User: The target is an RES domain-containing protein from Paludibacterium.

Target sequence: MCAGIEYAGVRLYFKDTPTLPILRRDGGVDWVQWGVPYGRDMPGLWAGACARRESLLAGKWHRLQPRPVKIPCSAYMERDPHKQAVWFPVPARHAIQGALVRVDPEMLSVARSDHRAIVYVVTEPAEGEVALIHDRMPRLISLDD

Starting binder: MIEELVEVTLAIFEERGLEVEDPEERARAVAEAALAQYRAGDFPEYYELPESVEELSDFARIEIYAHIYNNIEERLGVSLN

Structure prediction before any mutation:
Amino acid sequence: MCAGIEYAGVRLYFKDTPTLPILRRDGGVDWVQWGVPYGRDMPGLWAGACARRESLLAGKWHRLQPRPVKIPCSAYMERDPHKQAVWFPVPARHAIQGALVRVDPEMLSVARSDHRAIVYVVTEPAEGEVALIHDRMPRLISLDD
Amino acid sequence: MIEELVEVTLAIFEERGLEVEDPEERARAVAEAALAQYRAGDFPEYYELPESVEELSDFARIEIYAHIYNNIEERLGVSLN
Repeated sequence: MCAGIEYAGVRLYFKDTPTLPILRRDGGVDWVQWGVPYGRDMPGLWAGACARRESLLAGKWHRLQPRPVKIPCSAYMERDPHKQAVWFPVPARHAIQGALVRVDPEMLSVARSDHRAIVYVVTEPAEGEVALIHDRMPRLISLDD
Repeated sequence: MIEELVEVTLAIFEERGLEVEDPEERARAVAEAALAQYRAGDFPEYYELPESVEELSDFARIEIYAHIYNNIEERLGVSLN
């Protein structure tokens, strides 16, 4: 599970309940609440930081009408079996895929969200160097697509 | 896009063995409703739908196709499982 993202030299951790940057088509960036904190009962929303690609493809998120977005970042973090943070670079011209979901304003826990929405990091089974320490990784997508 | 979604809908009619009166007209109504429902929930400032279905991201394709299936079920009174 992706637990941290680095953007513009700043490391953002899900445990701090922060916002994530999402890339606008005009080149700007909006900041949107990252997921739903564990232990918080938010009716109709999935708790956590991530949306499993397999679940999205199986239609389990359809009632939330998720939309693909791009999360610009230079690196992401996974924890190894000993809970040590390991950071992995994001290749040039790539971003993490996000799943953006509209929510009622009363469900937002972050006052500075630019939209009435929540973004989840889309994950998939880990490959390469990430697989050596964790079973999931963020889905990376090309900025040129 | 819309013409490809009409073709997708017609293919579902055939694949599922549905006997549809005036299938091209019915498939167009389904495809148009599905695309409109997808666009109503869209965030166009972040993702622009491509001109072809082939270029859709895979989970955007799943969301549009789910609307197609739901419209078929509603309009034809069937279950597509």

All structures here are predicted, and the changes in binding are computed from them rather than measured.

What happens with E to P at position 48 and D to E at position 58, both in binder loops?

Expert: The pair is expected to help and becomes the baseline. Binder P48 gives up a salt bridge to target R25, while E58 keeps the bridge to target R53 but loses R139 and L57. The binder also shifts: its R16 hydrogen-bonds to the backbone of target A58, its F59 reaches target V69 and K70, and its Y38 leaves target R67. The gain may come from this repositioning, but neither substitution can be credited alone.

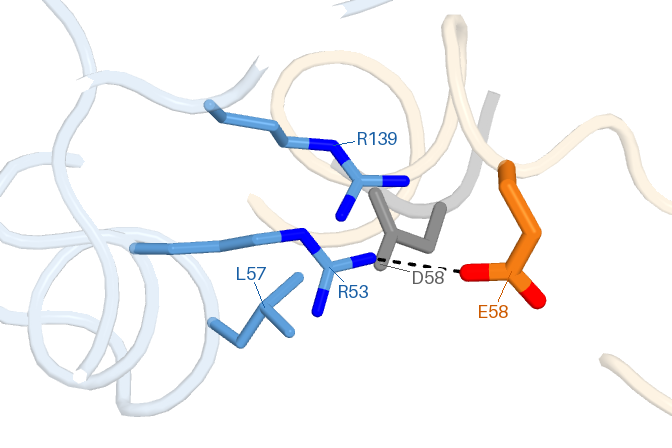
D to E at position 58, with the old side chain gray, the new one orange, and target R53, L57 and R139 blue. Each close-up shows one of several predicted models, with close polar atoms joined by dashes; the description keeps to bonds found in a majority of the models.

User: What about E to Q at position 63, in helix 3?

Expert: That is a large predicted loss, so the baseline stays. Binder E63 lies against target R67 and P68 and forms a salt bridge with that arginine. Glutamine has a similar shape without the charge, which may matter in this setting, but the mutant cannot be placed reliably on the target.

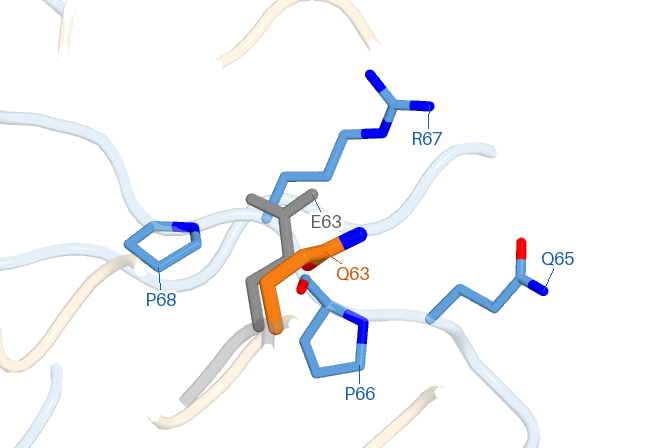
E to Q at position 63, with target Q65, P66, R67 and P68.

User: And I to F at position 62 with E to G at position 63?

Expert: The calculation favors this mutant, and both substitutions carry forward. Binder F62 keeps the isoleucine's contacts with target L56, P68 and A99 and adds P66, R67, Q97 and V122. G63 gives up the salt bridge and only grazes the target, so an acid is not indispensable there. The larger ring plausibly fills this largely nonpolar patch better, though its effect is not separated from the glycine's.

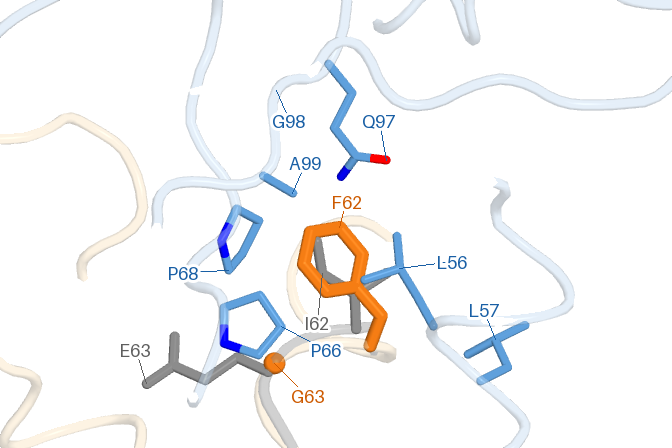
I to F at position 62 and E to G at position 63, with target L56, P66, P68, Q97 and A99.

User: How about P to A at position 44, E to D at position 58 and A to P at position 60?

Expert: Together they are predicted to stabilize the complex, giving a new baseline. Binder P60, at the start of helix 3, rests on target P68, which alanine only brushed. Loop residues A44 and D58 make little contact, like their predecessors. Binder Y47 gains target P68, V69 and I141, while F59 loses P68 and V69. Proline suits a helix's first turn, but the credit cannot be divided.

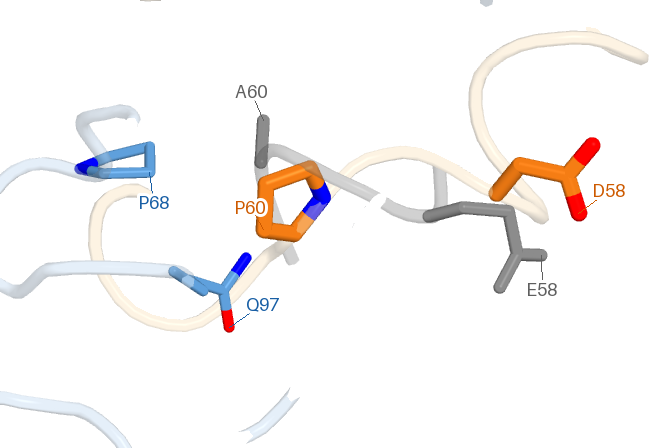
E to D at position 58 and A to P at position 60, with target P68 and Q97.

User: What do F to L at position 43 and F to D at position 62 do?

Expert: They are expected to hurt badly and are dropped. In the baseline, binder loop residue F43 lies against target R67, L100, R102 and H115, and F62 covers the patch around target L56. No dependable arrangement emerges for the mutant. Burying aspartate in that patch is probably costly, though losing the F43 ring may also contribute.

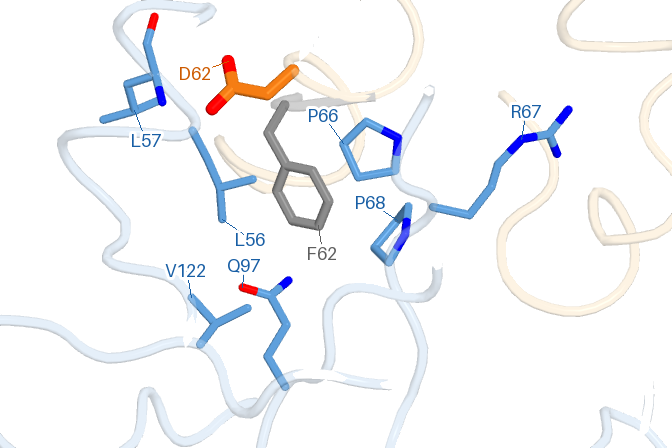
F to D at position 62, with target L56, P66, P68 and V122.

User: And F to L at position 59 with A to F at position 66?

Expert: This mutant is far inferior by the score and is set aside. Binder F59, just before helix 3, has no stable contact in this baseline, while A66 sits against target H62. A phenyl ring at 66 might crowd the interface, but the mutant's placement is too uncertain to tell.

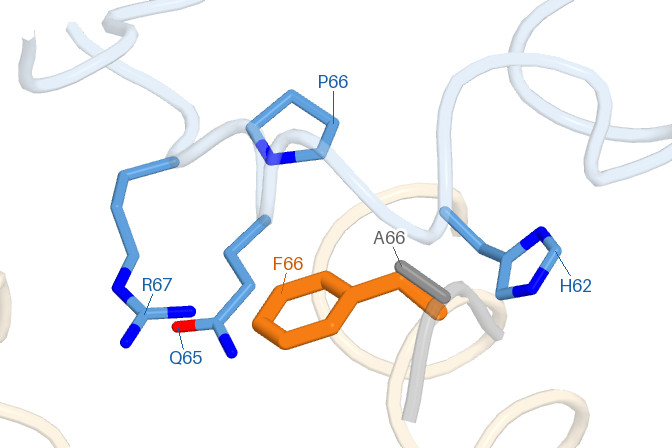
A to F at position 66, with target H62, Q65, P66 and R67.

User: What about Y to L at position 38, in helix 2?

Expert: The calculation strongly disfavors it, so tyrosine stays. Binder Y38 leans on target R67 and hydrogen-bonds to it through its own backbone, whereas leucine keeps no lasting contact. A flat ring may support the arginine in a way that a branched side chain cannot.

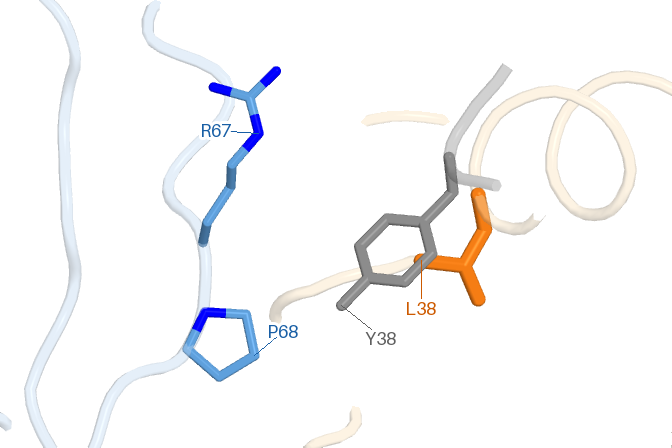
Y to L at position 38, with target R67 and P68.

User: And A to T at position 66?

Expert: It brings a predicted gain and joins the baseline. Binder T66 keeps target H62 and also reaches Q65 and P66, suggesting that a little more bulk fills spare room. Elsewhere, binder Y47 trades some packing for hydrogen bonds to the backbone of target L23 and K70, and D58 forms a salt bridge with target R53.

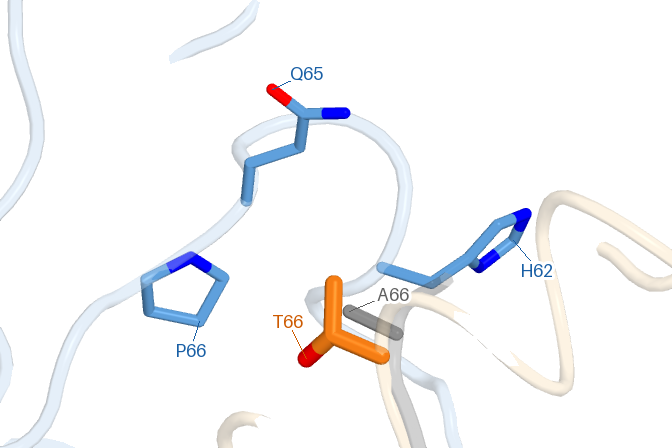
A to T at position 66, with target H62, Q65 and P66.

User: How does F to K at position 43 fare?

Expert: It is predicted to destabilize the complex greatly and is not kept. Lysine retains target R67 but loses L100, R102 and H115, and binder Y38 and D42 lose contacts with R67. A positive charge is probably unwelcome between arginines, and a flexible chain covers less than the ring did.

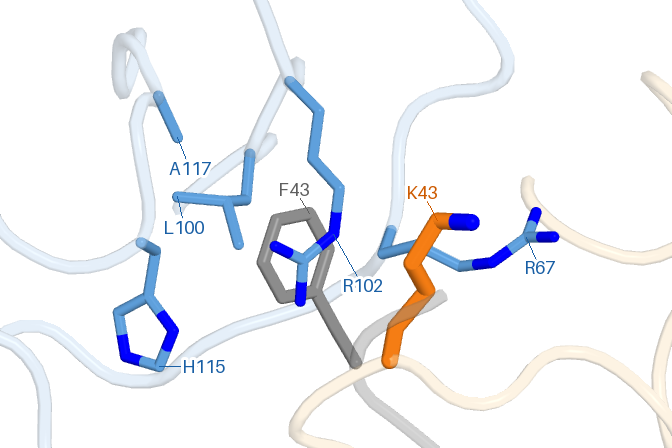
F to K at position 43, with target R67, L100, R102 and H115.

User: What about R to K at position 16, in helix 1?

Expert: A large loss is predicted, so arginine remains. Binder R16 hydrogen-bonds to the backbone of target A58, while lysine finds no steady partner. Since both are positive, arginine's reach and hydrogen-bonding geometry seem to be what count.

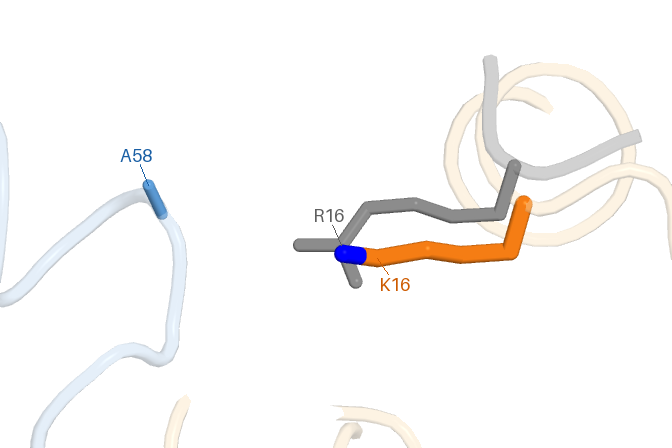
R to K at position 16, with target A58.

User: And F to L at position 59, F to E at position 62 and Y to F at position 65?

Expert: The combination is heavily disfavored by the calculation and is discarded. By now binder F59 lies along target P68, V69, K70, Q97 and I141, F62 fills the neighboring patch, and Y65 touches target L57. The mutant has no trustworthy docked position. Charge at 62 is a likely cause, though it is not isolated.

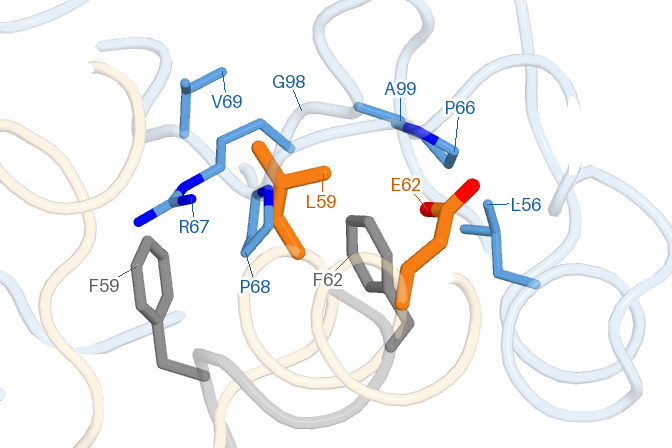
F to E at position 62 and F to L at position 59, laid onto the baseline's pose, with target L56, P68, V69 and A99.

User: What about R to K at position 16 with Y to H at position 38?

Expert: These are expected to hurt considerably, leaving the baseline unchanged. Binder K16 again loses target A58. H38 hydrogen-bonds to target R67 but lacks the tyrosine's packing. Lysine alone already gives a large predicted loss, so the histidine's own effect is unclear.

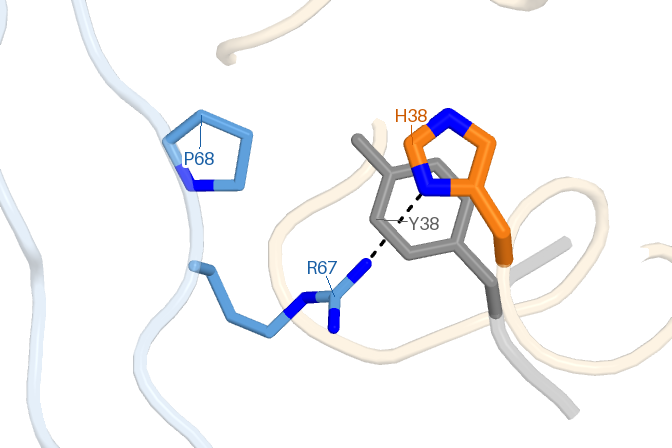
Y to H at position 38, with target R67 and P68.

User: And D to N at position 58?

Expert: By the score it is much inferior, and aspartate stays. Binder D58 forms salt bridges with target R53 and R139, whereas asparagine merely brushes R139. The two side chains are nearly the same size, which points to the negative charge as the useful feature.

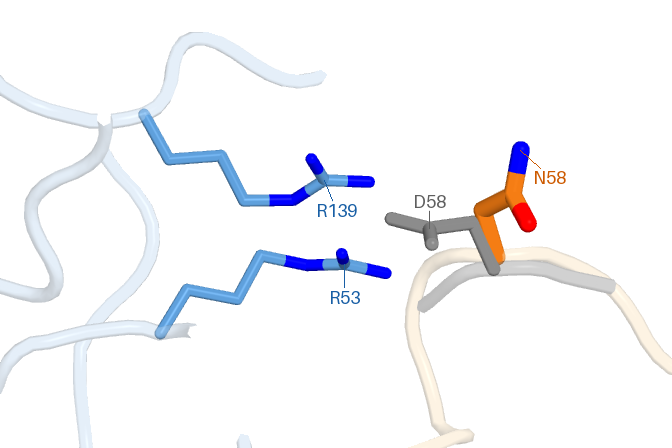
D to N at position 58, with target R53 and R139.

User: What does Y to E at position 69, in helix 3, do?

Expert: It is predicted to destabilize the complex severely and is dropped. Binder Y69 covers target A58, G59 and H62 and hydrogen-bonds to the backbone of L57 and A58. Glutamate lacks both the ring and the hydroxyl donor, which may be why no convincing bound structure emerges.

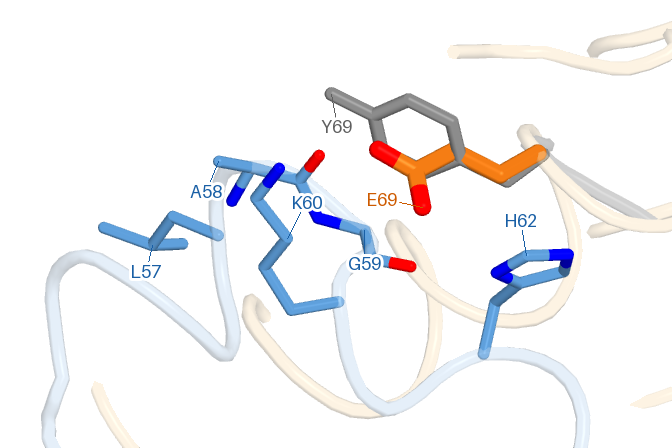
Y to E at position 69, laid onto the baseline's pose, with target L57, A58, G59 and H62.

User: How about R to K at position 61, in the same helix?

Expert: The predicted loss is large, so arginine is retained. Binder R61 rests on target L57 despite the like charge of target R53 nearby. Lysine hardly reaches L57, and binder Y47 loses its hydrogen bonds to the target backbone. Arginine's broader packing surface may be its advantage.

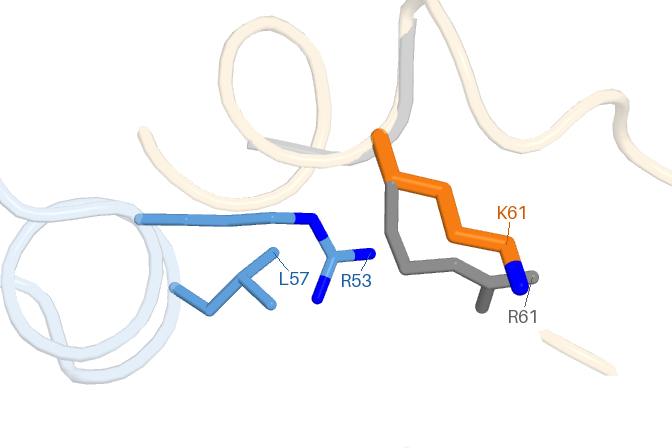
R to K at position 61, with target R53 and L57.

User: And F to N at position 43 with E to T at position 73?

Expert: The calculation sharply disfavors the pair, and neither is kept. Binder N43 only skims target R67 and P68, abandoning the ring's packing. In helix 3, T73 loses the glutamate's hydrogen bond to target H62 and salt bridge to R63. Both replacements are shorter, and either could account for the result.

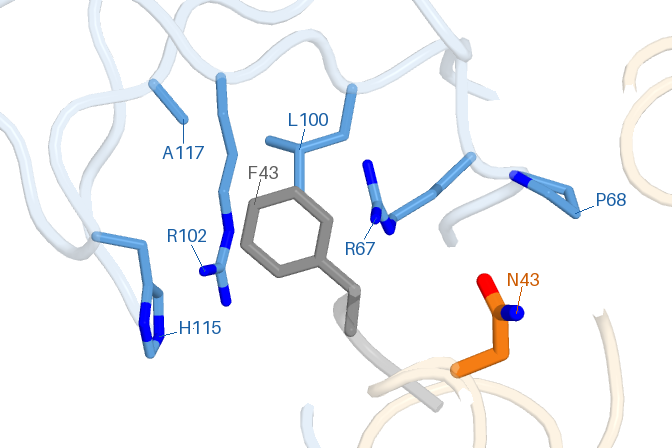
F to N at position 43, with target R67, P68, L100, R102 and H115.

User: What about A to L at position 44, F to H at position 62 and N to D at position 70?

Expert: This mutant is expected to hurt greatly, and the baseline holds. Binder A44 has little contact to lose, but histidine makes position 62 more polar. In helix 3, N70 hydrogen-bonds to the backbone of target H62, and aspartate lacks its donor group. These are only possible causes, since the mutant's position on the target is unresolved.

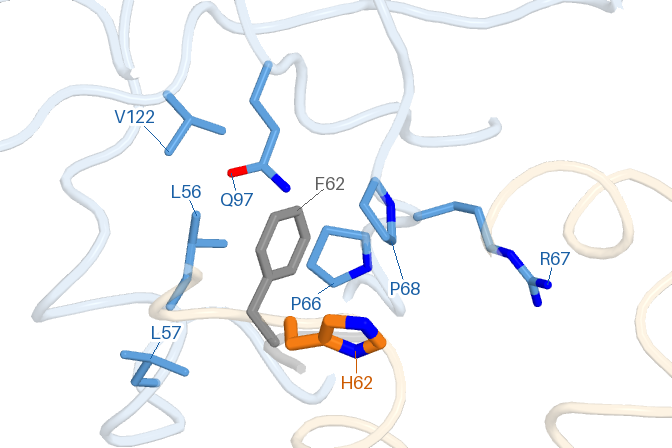
F to H at position 62, laid onto the baseline's pose, with target L56, P66, P68 and V122.

User: And F to Y at position 59 with Y to E at position 69?

Expert: The pair is far inferior by the score and is not carried forward. It adds a hydroxyl to the binder ring beside target V69 and I141 and removes the ring over target G59. No reliable complex results, as with E69 alone, so this says little about tyrosine at 59.

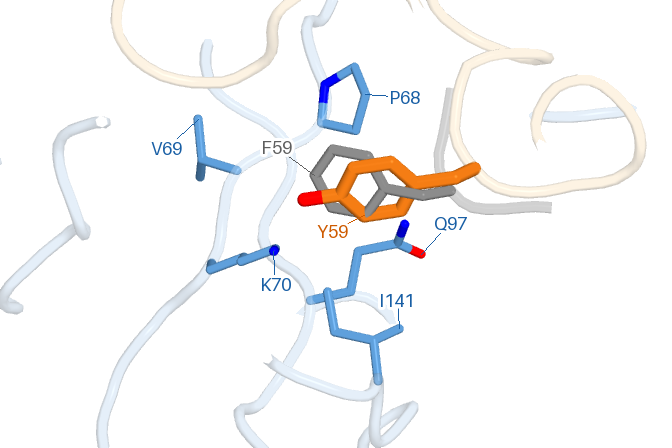
F to Y at position 59, with target P68, V69, K70, Q97 and I141.

User: What happens with T to D at position 66?

Expert: It gives a large predicted loss, so threonine stays. Binder D66 still touches target H62 and P66 but loses Q65, and binder Y47 loses contacts with target V69 and K70. Taking a charged group out of water to occupy this close-packed spot may be the main cost.

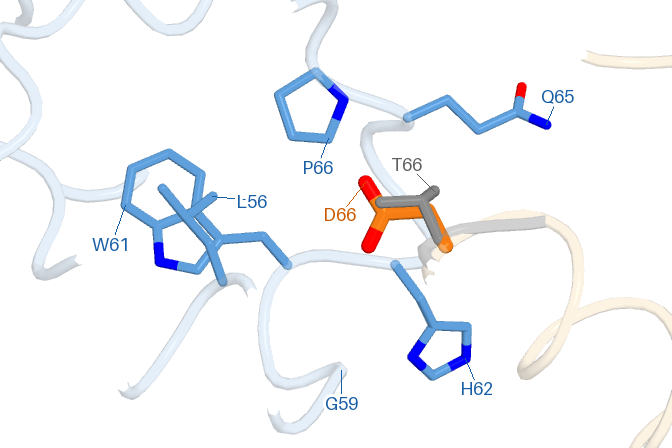
T to D at position 66, with target H62, Q65 and P66.

User: Which design is best overall, and what does this target want from a binder?

Expert: The best carries A44, P48, P60, F62, G63 and T66, with D58 restored, and is far superior to the start by the score.

Its sequence is: MIEELVEVTLAIFEERGLEVEDPEERARAVAEAALAQYRAGDFAEYYPLPESVEELSDFPRFGIYTHIYNNIEERLGVSLN

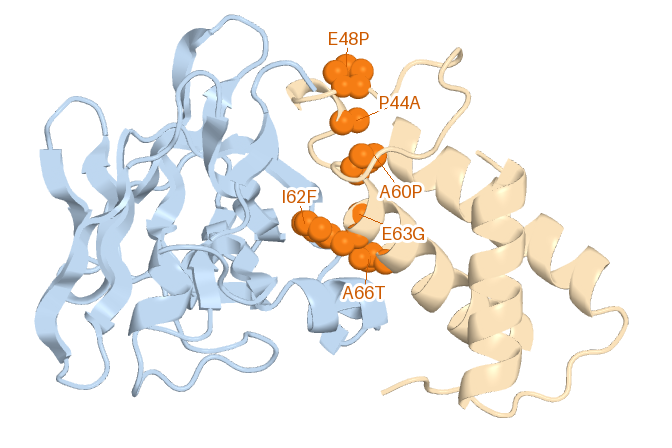
The final complex, with the target pale blue, the binder pale orange and side chains that differ from the start as orange spheres.

The predictions favor an interface built on the binder's aromatic rings: F62 in the patch around target L56, P68 and A99, F43 beside target L100 and R102, Y38 on target R67, and Y69 along the target backbone from L57 to G59. Binder Y46, Y47 and F59 also make broad contacts, though no mutant tests them individually.

Around these rings, the calculation prefers a negative charge at binder position 58 facing target R53 and R139, arginine over lysine at 16 and 61, and a modest, neutral side chain such as threonine at 66. Binder N70 and E73 add polar contacts around target H62 and R63, with evidence only from combined substitutions.

The predictions argue against placing charge at the binder's packing positions 43, 66, 69 and probably 62, and against trading those rings, or that of Y38, for nonaromatic side chains. Even conservative substitutions are disfavored where they give up the reach or charge that a contact appears to need.